Stepwise substitutions in a minibinder against a DUF177 domain-containing protein

The target is a DUF177 domain-containing protein from Kiritimatiella glycovorans, or possibly one domain of it: MIAVLTRIPERGVRVEGEEPPGVLELEEDPIAREESPVRWELELQLVSRELVVRGSVSAGVRLRCARCGDFFSTTLQDSSFLRGYPVDEGIAEVDITPDLREALLLNLEAYSLCRPECRGICPQCGKNLNEGPCGCRPEEGPGPWDELDNLNL

The starting design is an 84-residue minibinder with three helices: NRIEYKIRRARKQIKQFKEFVKDMLPYPNPYTFPFQLERLYFFLKRFKRIIDADDEKMKEVIEAMEKELEELERPFREFLRRRQ

The two are predicted to dock like this:
Amino acid sequence: MIAVLTRIPERGVRVEGEEPPGVLELEEDPIAREESPVRWELELQLVSRELVVRGSVSAGVRLRCARCGDFFSTTLQDSSFLRGYPVDEGIAEVDITPDLREALLLNLEAYSLCRPECRGICPQCGKNLNEGPCGCRPEEGPGPWDELDNLNL
Amino acid sequence: NRIEYKIRRARKQIKQFKEFVKDMLPYPNPYTFPFQLERLYFFLKRFKRIIDADDEKMKEVIEAMEKELEELERPFREFLRRRQ
């Protein structure tokens, strides 16, 4: 999103559009994948020597569930985007894209679930318990992780 | 201002990061723990790219998160070594 200052009326302007693919820079991310383009709906206003940008930005993504590891579709969104850019004499354009990316990536959670009641993966056999029970009985003795207790976690 | 906005967002992300670490800790699942560590490493890598690392408060936050990851990773690597 490039704001061309000479194209902004005194009353401001509302604009909407999409970014090119890859704006979120997620190509090598093992947790998140871009699924639909970054879209924005913005109001641009020149106030004194400042470009004020407000509105919303969103993108469809696939996220890897923190418990079961399956990918699920969701939307990253910032509905309260607000930025101010100093516009000294000689500035003709302002690139807003880095701040749109930042706003979306700051909403990308470390701990996201495909659903709130995700049952995760069986620690004994590795079956996704959301697909049904695995038949494993709860183990009452030392588990695979009991040796980690000796490391004083 | 813009720095204050980033700090507020960063604190929310740190809280979620810490809750995720705590959710893993008492009894880590051997089938999920490797990708959970990978998830936390990439979250931290991405977080460091989008915040101002020159800010002293953000610098302290990043260091705390790195320390927590190192504390998680060491016992897991010992566990894997024993199984090889």
């Amino acid at each position: 999103m490039i704001a061309v200052l000479t194209r902004i009326p005194e009353r401001g302007v509302r604009v909407e559009g999409e970014e090119p693919p890859g704006v979120l820079e997620l190509e090598e991310d093992p947790i998140a994948r871009e699924e639909s383009p970054v879209r924005w709906e913005l109001e641009l206003q020149l106030v004194s020597r400042e470009l004020v940008v407000r509105g919303s930005v969103s993108a469809g993504v696939r996220l890897r569930c923190a418990r079961c590891g399956d990918f699920f579709s969701t939307t990253l969104q910032d509905s309260s985007f607000l930025r101010g850019y100093p516009v000294d004499e000689g500035i003709a354009e302002v690139d807003i894209t880095p701040d749109l990316r930042e706003a979306l990536l700051l909403n990308l959670e470390a701990y996201s679930l495909c659903r709130p009641e995700c049952r995760g993966i069986c620690p004994q056999c590795g079956k996704n318990l959301n697909e049904g029970p695995c038949g494993c009985r709860p183990e009452e003795g030392p588990g695979p992780w009991d040796e980690l207790d000796n490391l004083n976690l | 201002n813009r720095i204050e906005y980033k700090i507020r967002r960063a604190r929310k992300q740190i809280k979620q990061f810490k809750e995720f670490v705590k959710d893993m800790l008492p009894y880590p699942n051997p089938y999920t723990f490797p990708f959970q560590l990978e998830r936390l490493y990439f979250f931290l890598k991405r977080f460091k790219r989008i915040i101002d690392a020159d800010d002293e408060k953000m610098k302290e936050v990043i260091e705390a998160m790195e320390k927590e990851l190192e504390e998680l990773e060491r016992p897991f690597r010992e566990f894997l070594r024993r199984r090889q």

The site on the target includes a helical stretch from Glu102 to Asn107, a loop from Leu108 to Tyr111, the segment around Arg64 and Ala66, and Pro30 and Ile31. The binder's first two helices lie against these, the loop between them meets target residues Ile121 to Gly126, and the third helix reaches the target's Pro144 and Trp145. All structures and binding effects described here are computed predictions, not measurements.

Each variant carries substitutions in the binder and is compared with the current lead, which at first is the starting design.

1. Upon F79T, the complex is predicted to form about as readily. In the third helix, Phe79 rests on the target's Pro144, whereas the smaller threonine touches the target's Leu148. One nonpolar contact seems to stand in for the other, and the starting design remains the lead.

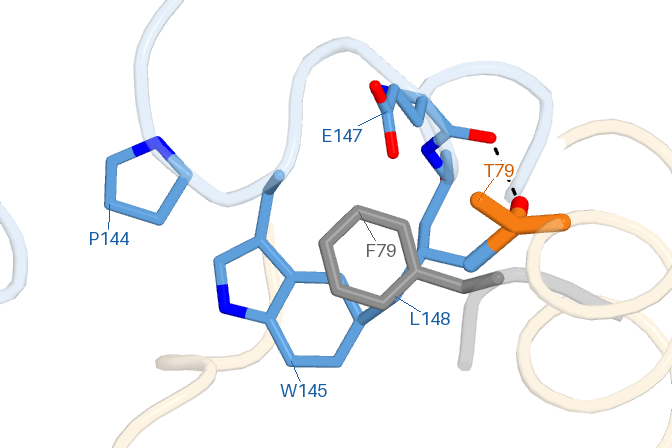
F79T near target Pro144 and Leu148, with the old side chain in gray, the new one in orange and target residues in blue. Throughout, dashed lines are the polar contacts of just the one model drawn; only those that persist from model to model count as bonds in the text.

2. The predicted effect of Q16N on binding is favorable. Gln16, in the first helix, lies against the target's Glu109 and hydrogen-bonds to it. Asparagine keeps those contacts, adds packing against target Tyr111, and bonds to the backbone of target Ala110 and Tyr111. Being one methylene shorter apparently places the amide where the loop's main chain can use it. Q16N is carried forward.

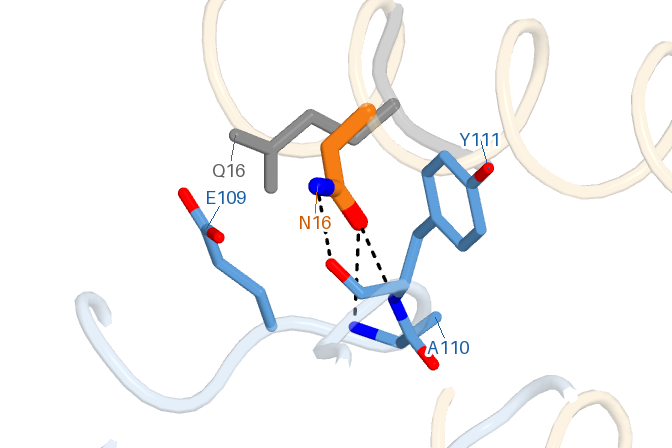
Q16N beside target Glu109, Ala110 and Tyr111.

3. Introducing Y5W, I50L and P75F is expected to raise binding. In the first helix, tryptophan gives up Tyr5's hydrogen bond to target Asp78 but spreads its larger ring over target Arg83, Ala103 and Leu106. Leu50, in the second helix, meets the same target residues as isoleucine. In the third helix, Phe75 extends proline's contact with target Trp145 to Pro144, and removing a proline may also steady the helix. Greater nonpolar burial is a plausible explanation, though no one substitution can take the credit. All three join the lead.

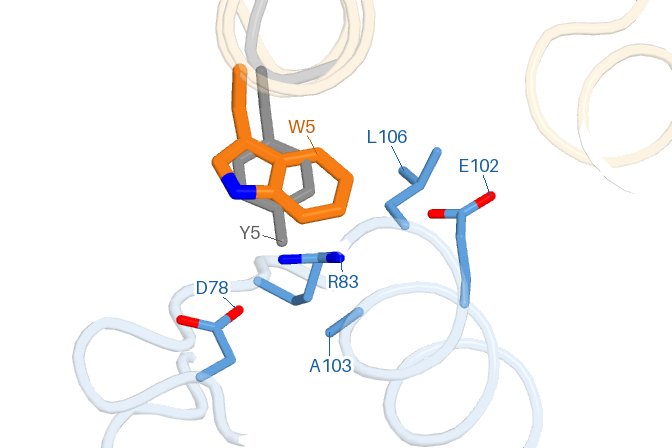
Y5W among target Asp78, Arg83, Ala103 and Leu106.

4. Compared with the current lead, D23F, L40H and L50I together produce much looser predicted binding. Asp23, in the first helix, forms a salt bridge with target Arg67 and a hydrogen bond with target Tyr111; phenylalanine can make neither and finds no stable contact. Leu40, in the second helix, only grazes target Ala110, and histidine has no lasting contact there. Ile50 keeps leucine's partners, so the other two substitutions are the likelier causes. The variant is dropped.

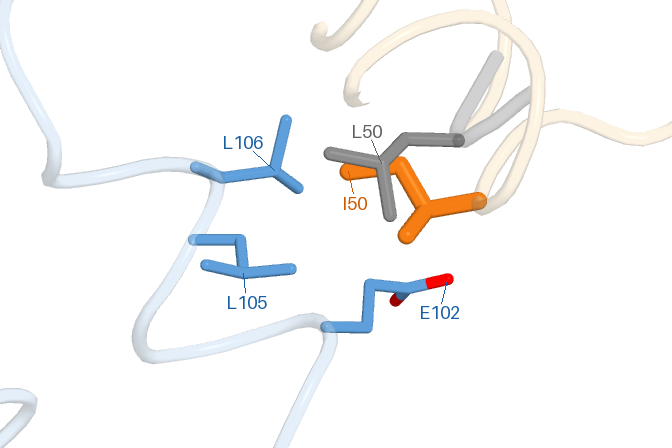
L50I against target Glu102, Leu105 and Leu106.

5. Upon W5Y, R9T and Q36W, the modelled complex forms far less readily. Tyr5 regains its hydrogen bond to target Asp78 but leaves Arg83 and Ala103. Arg9, one helical turn along, has a salt bridge to target Asp78 and a hydrogen bond to target Asn107, and the short, neutral threonine makes neither. In the second helix, Trp36 retains glutamine's bond to the backbone of target Ala66, although its bulk may be awkward. The three effects cannot be separated, and the lead stands.

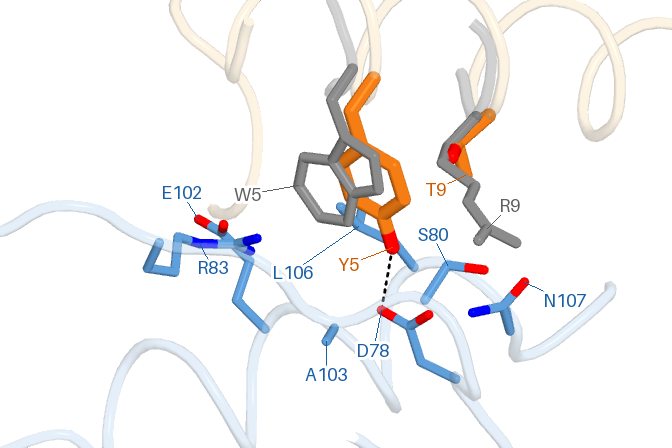
W5Y and R9T near target Asp78, Arg83, Ala103, Leu106 and Asn107.

6. The combined effect of Q36D and F75K on computed binding is detrimental. Asp36 loses the hydrogen bond to the backbone of target Ala66, as might be expected of a shorter side chain that cannot donate one. Lys75 stays on target Trp145 and gains a salt bridge to Glu147, but leaves Pro144. An exposed charge pair may be poor compensation for these losses. Neither substitution is kept.

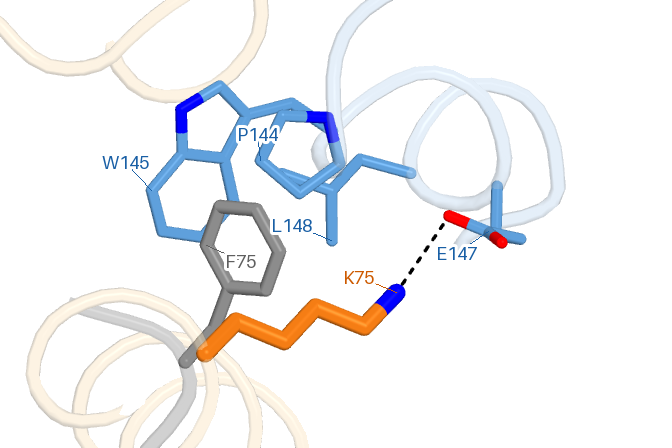
F75K beside target Pro144, Trp145 and Glu147.

7. Introducing L40N alone is predicted to lower binding sharply. Both leucine and asparagine only brush target Ala110, so direct contacts do not explain the result. Leucine may instead support the binder's own helical packing, which a polar residue with low helix propensity would disturb. Consistent with this, the binder's Trp5 and Gln13 lose contacts some distance away, and the earlier variant with histidine here also fared badly. Leu40 stays.

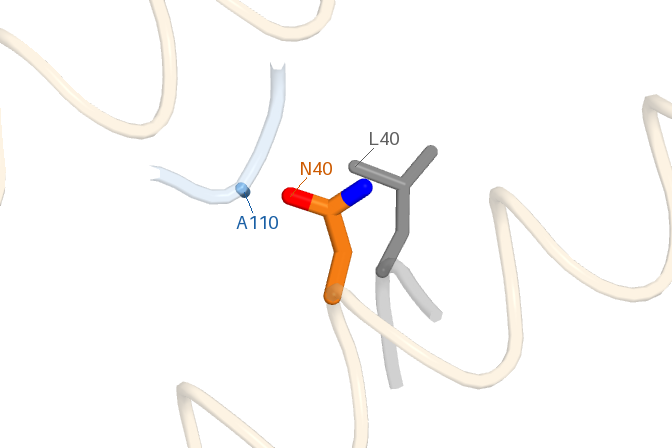
L40N near target Ala110.

8. Relative to the current lead, R39Q and F42V in the second helix produce tighter predicted binding. Gln39 preserves arginine's hydrogen bonds to the backbone of target Arg64 and Ala110 and adds one to Arg64 itself, while giving up some packing. Removing a positive charge beside that target arginine may relieve repulsion, and the binder's Glu38 now forms a salt bridge with it. Val42 touches target Ile31 as well as Pro30, where phenylalanine touched only Pro30. Either substitution could be responsible, and both are carried forward.

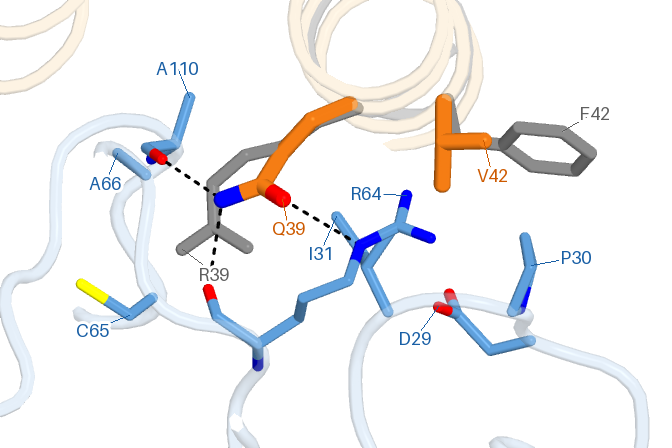
R39Q and F42V near target Pro30, Ile31, Arg64 and Ala110.

9. Upon L25F and F75V, the complex is expected to form less readily. Leu25, at the end of the first helix, nestles against target Trp145 and Leu153. Phenylalanine keeps the main-chain hydrogen bond to Trp145 but packs against target Pro123 instead. Val75 trades Phe75's present partners, target Trp145 and Leu148, for Pro144 and Glu147. Both side chains thus leave the target's tryptophan, a likely source of the decline, and the variant is set aside.

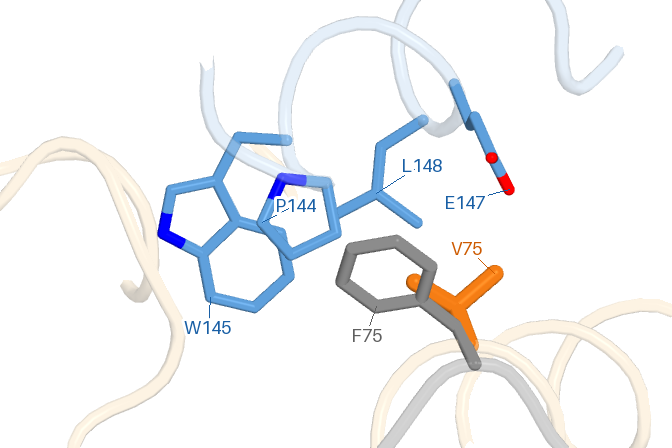
F75V near target Pro144, Trp145, Glu147 and Leu148.

10. The modelled effect of R2Y and R9K on binding is neutral. Near the binder's N terminus, Tyr2 gives up salt bridges to target Asp99 and Glu102, but hydrogen-bonds to Glu102 and removes a like charge beside target Arg83. Lys9 reproduces arginine's contacts with target Asp78, Leu106 and Asn107, suggesting that either long, positive side chain can serve. The lead is unchanged.

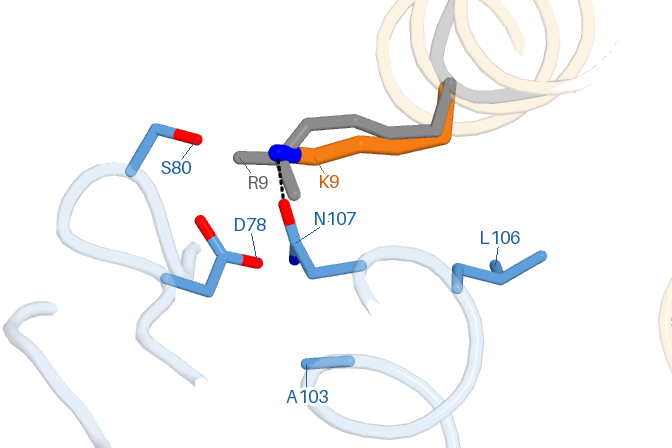
R9K beside target Asp78, Leu106 and Asn107.

11. Introducing R9N, N16Q and F75Q is predicted to lower binding. Asn9 loses the links to target Asp78 and Asn107, as threonine did. Gln16 no longer bonds to target Glu109 or the Ala110 backbone, undoing a substitution that helped by itself. The polar Gln75 makes no persistent contact where phenylalanine covered target Trp145 and Leu148. All three may contribute, and none is retained.

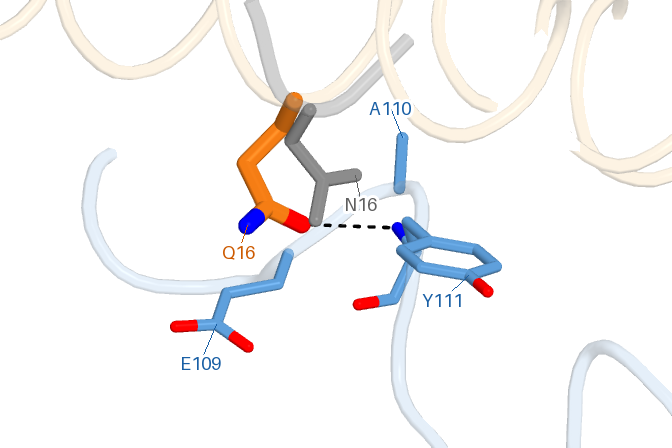
N16Q against target Glu109, Ala110 and Tyr111.

12. Compared with the current lead, E19A produces equivalent computed binding. Glutamate and alanine both touch target Tyr111 from the first helix, so the carboxylate appears dispensable. With no clear gain, the lead keeps Glu19.

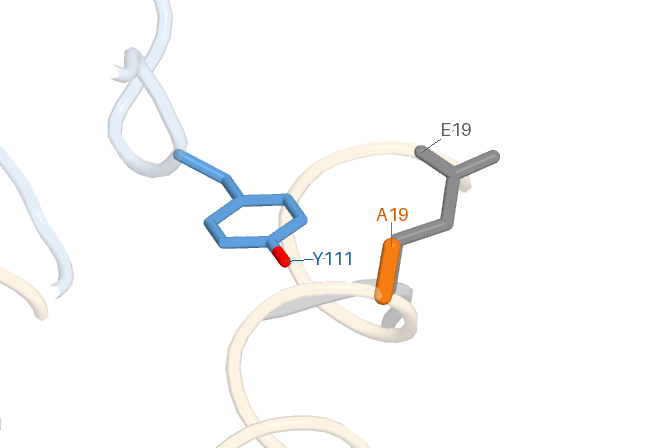
E19A next to target Tyr111.

13. Upon P26E, E38R and R49I, the complex is predicted to form about as readily. In the binder's loop, Glu26 lacks proline's main-chain hydrogen bond to target Trp145. In the second helix, Arg38 still touches target Pro30 but loses the salt bridge to Arg64, and Ile49 loses the one to target Glu25. These interactions seem to add little, perhaps because water competes well for exposed polar groups. The lead stays as it is.

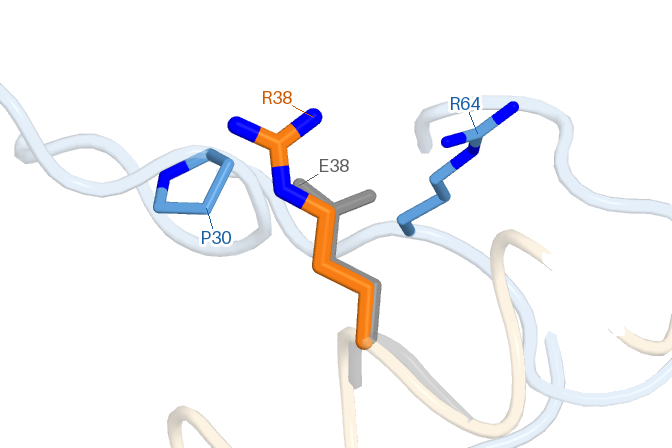
E38R near target Pro30 and Arg64.

14. The predicted effect of Q36I on binding is strongly detrimental. Glutamine hydrogen-bonds to the backbone of target Ala66, whereas isoleucine has no polar group to offer and scarcely reaches it. Contacts made by the binder's Trp5, Arg9 and Gln13 also shift. This single substitution suggests that Gln36 helps seat the whole binder, in keeping with the poorer variants containing aspartate or tryptophan here. Gln36 is retained.

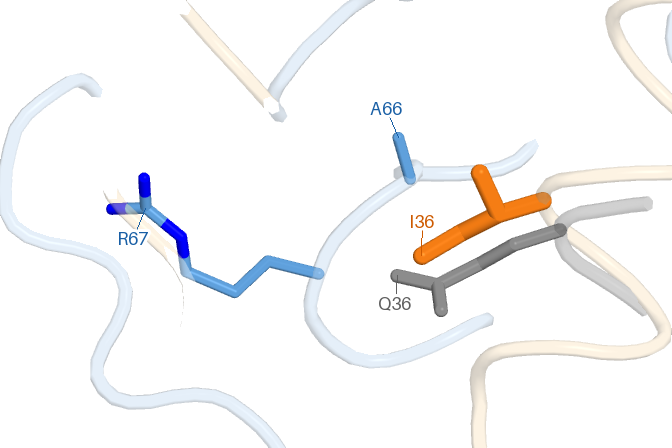
Q36I beside target Ala66 and Arg67.

15. Introducing E71K is expected to leave binding essentially intact. Glu71, in the third helix, only skims target Asn152 and Leu153, while lysine rests against target Leu148. Neither forms a salt bridge to the target, which may be why reversing the charge matters so little. The substitution is not adopted.

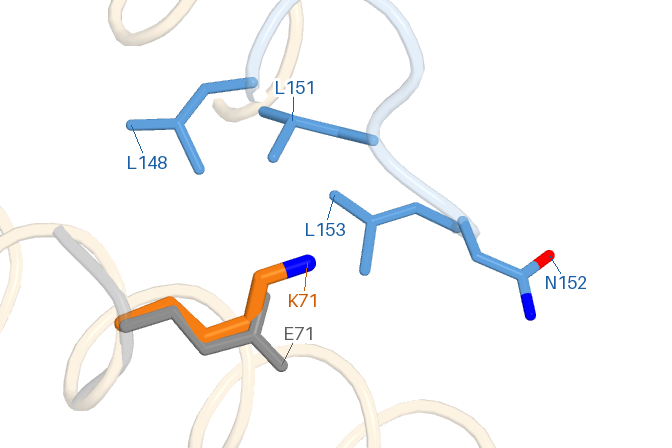
E71K near target Leu148, Asn152 and Leu153.

16. Against the current lead, Q13M and F43L produce looser modelled binding. Gln13, in the first helix, hydrogen-bonds to the backbone of target Leu106 and lies against Leu106 and Glu109. Methionine is similar in length but lacks the amide and holds no stable contact. Leu43, in the second helix, still meets target Ala110, though with less bulk than phenylalanine. The lost hydrogen bond is the more visible cause, but F43L may share in it. The variant is dropped.

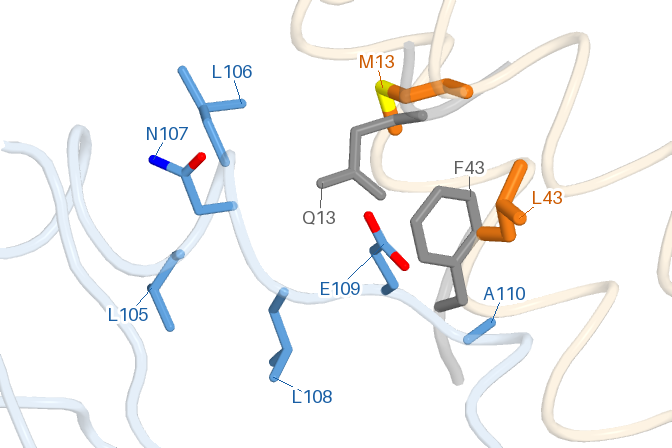
Q13M and F43L near target Leu106, Glu109 and Ala110.

17. Upon E38D, F43L and F75L, the complex is predicted to form less readily. The shorter Asp38 reaches neither target Pro30 nor Arg64, although losing that salt bridge was tolerated in variant 13. Leu43 keeps its contact with target Ala110, and Leu75 keeps those with target Trp145 and Leu148. The contacts therefore give no clear explanation, though the smaller leucines may fill their spaces less well than aromatic rings. The lead is unchanged.

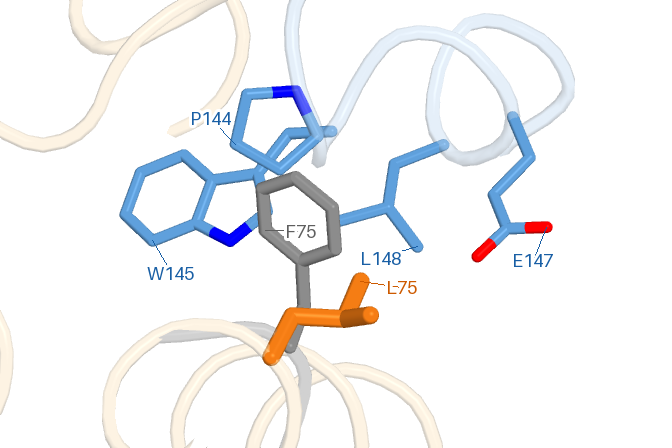
F75L against target Trp145 and Leu148.

The best design overall is variant 8, which carries Y5W, Q16N, R39Q, F42V, I50L and P75F and is predicted to bind far better than the start, with a confidently modelled interface: NRIEWKIRRARKQIKNFKEFVKDMLPYPNPYTFPFQLEQLYVFLKRFKRLIDADDEKMKEVIEAMEKELEELERFFREFLRRRQ

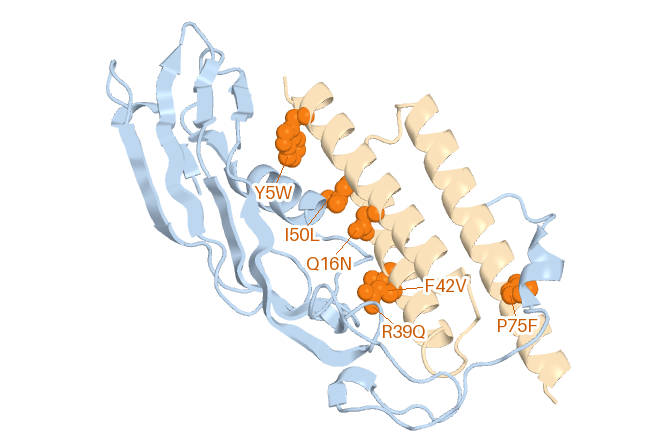
The final complex, with the target in pale blue, the binder in pale orange and the side chains that differ from the start as orange spheres.

For this target, the predictions favor amide side chains that reach exposed backbone. The clearest cases are the binder's Asn16 against target Ala110 and Tyr111, and its Gln36 against target Ala66, each tested alone. Binder Gln13 and Gln39 fit the same pattern, though they were changed only alongside other residues. Length matters as well as chemistry, since asparagine outperforms glutamine at position 16.

With evidence from combined substitutions only, the predictions also favor tryptophan at binder position 5 over target Ala103 and Leu106, Leu25 and Phe75 around target Trp145, a compact Val42 against target Pro30 and Ile31, and Phe43 on target Ala110. Position 9 appears to want arginine or lysine facing target Asp78, and position 23 an aspartate beside target Arg67 and Tyr111. The binder's loop contacts through Asn29, Tyr31 and Thr32 persist in the final design but are untested.

Binder positions 2, 19, 26, 38, 49, 71 and 79 each accept at least one replacement with little predicted change. The things to avoid are nonpolar replacements for the backbone-binding amides, short neutral residues at position 9, probably smaller or polar residues at position 75, and polar residues in place of Leu40, which matters despite hardly touching the target.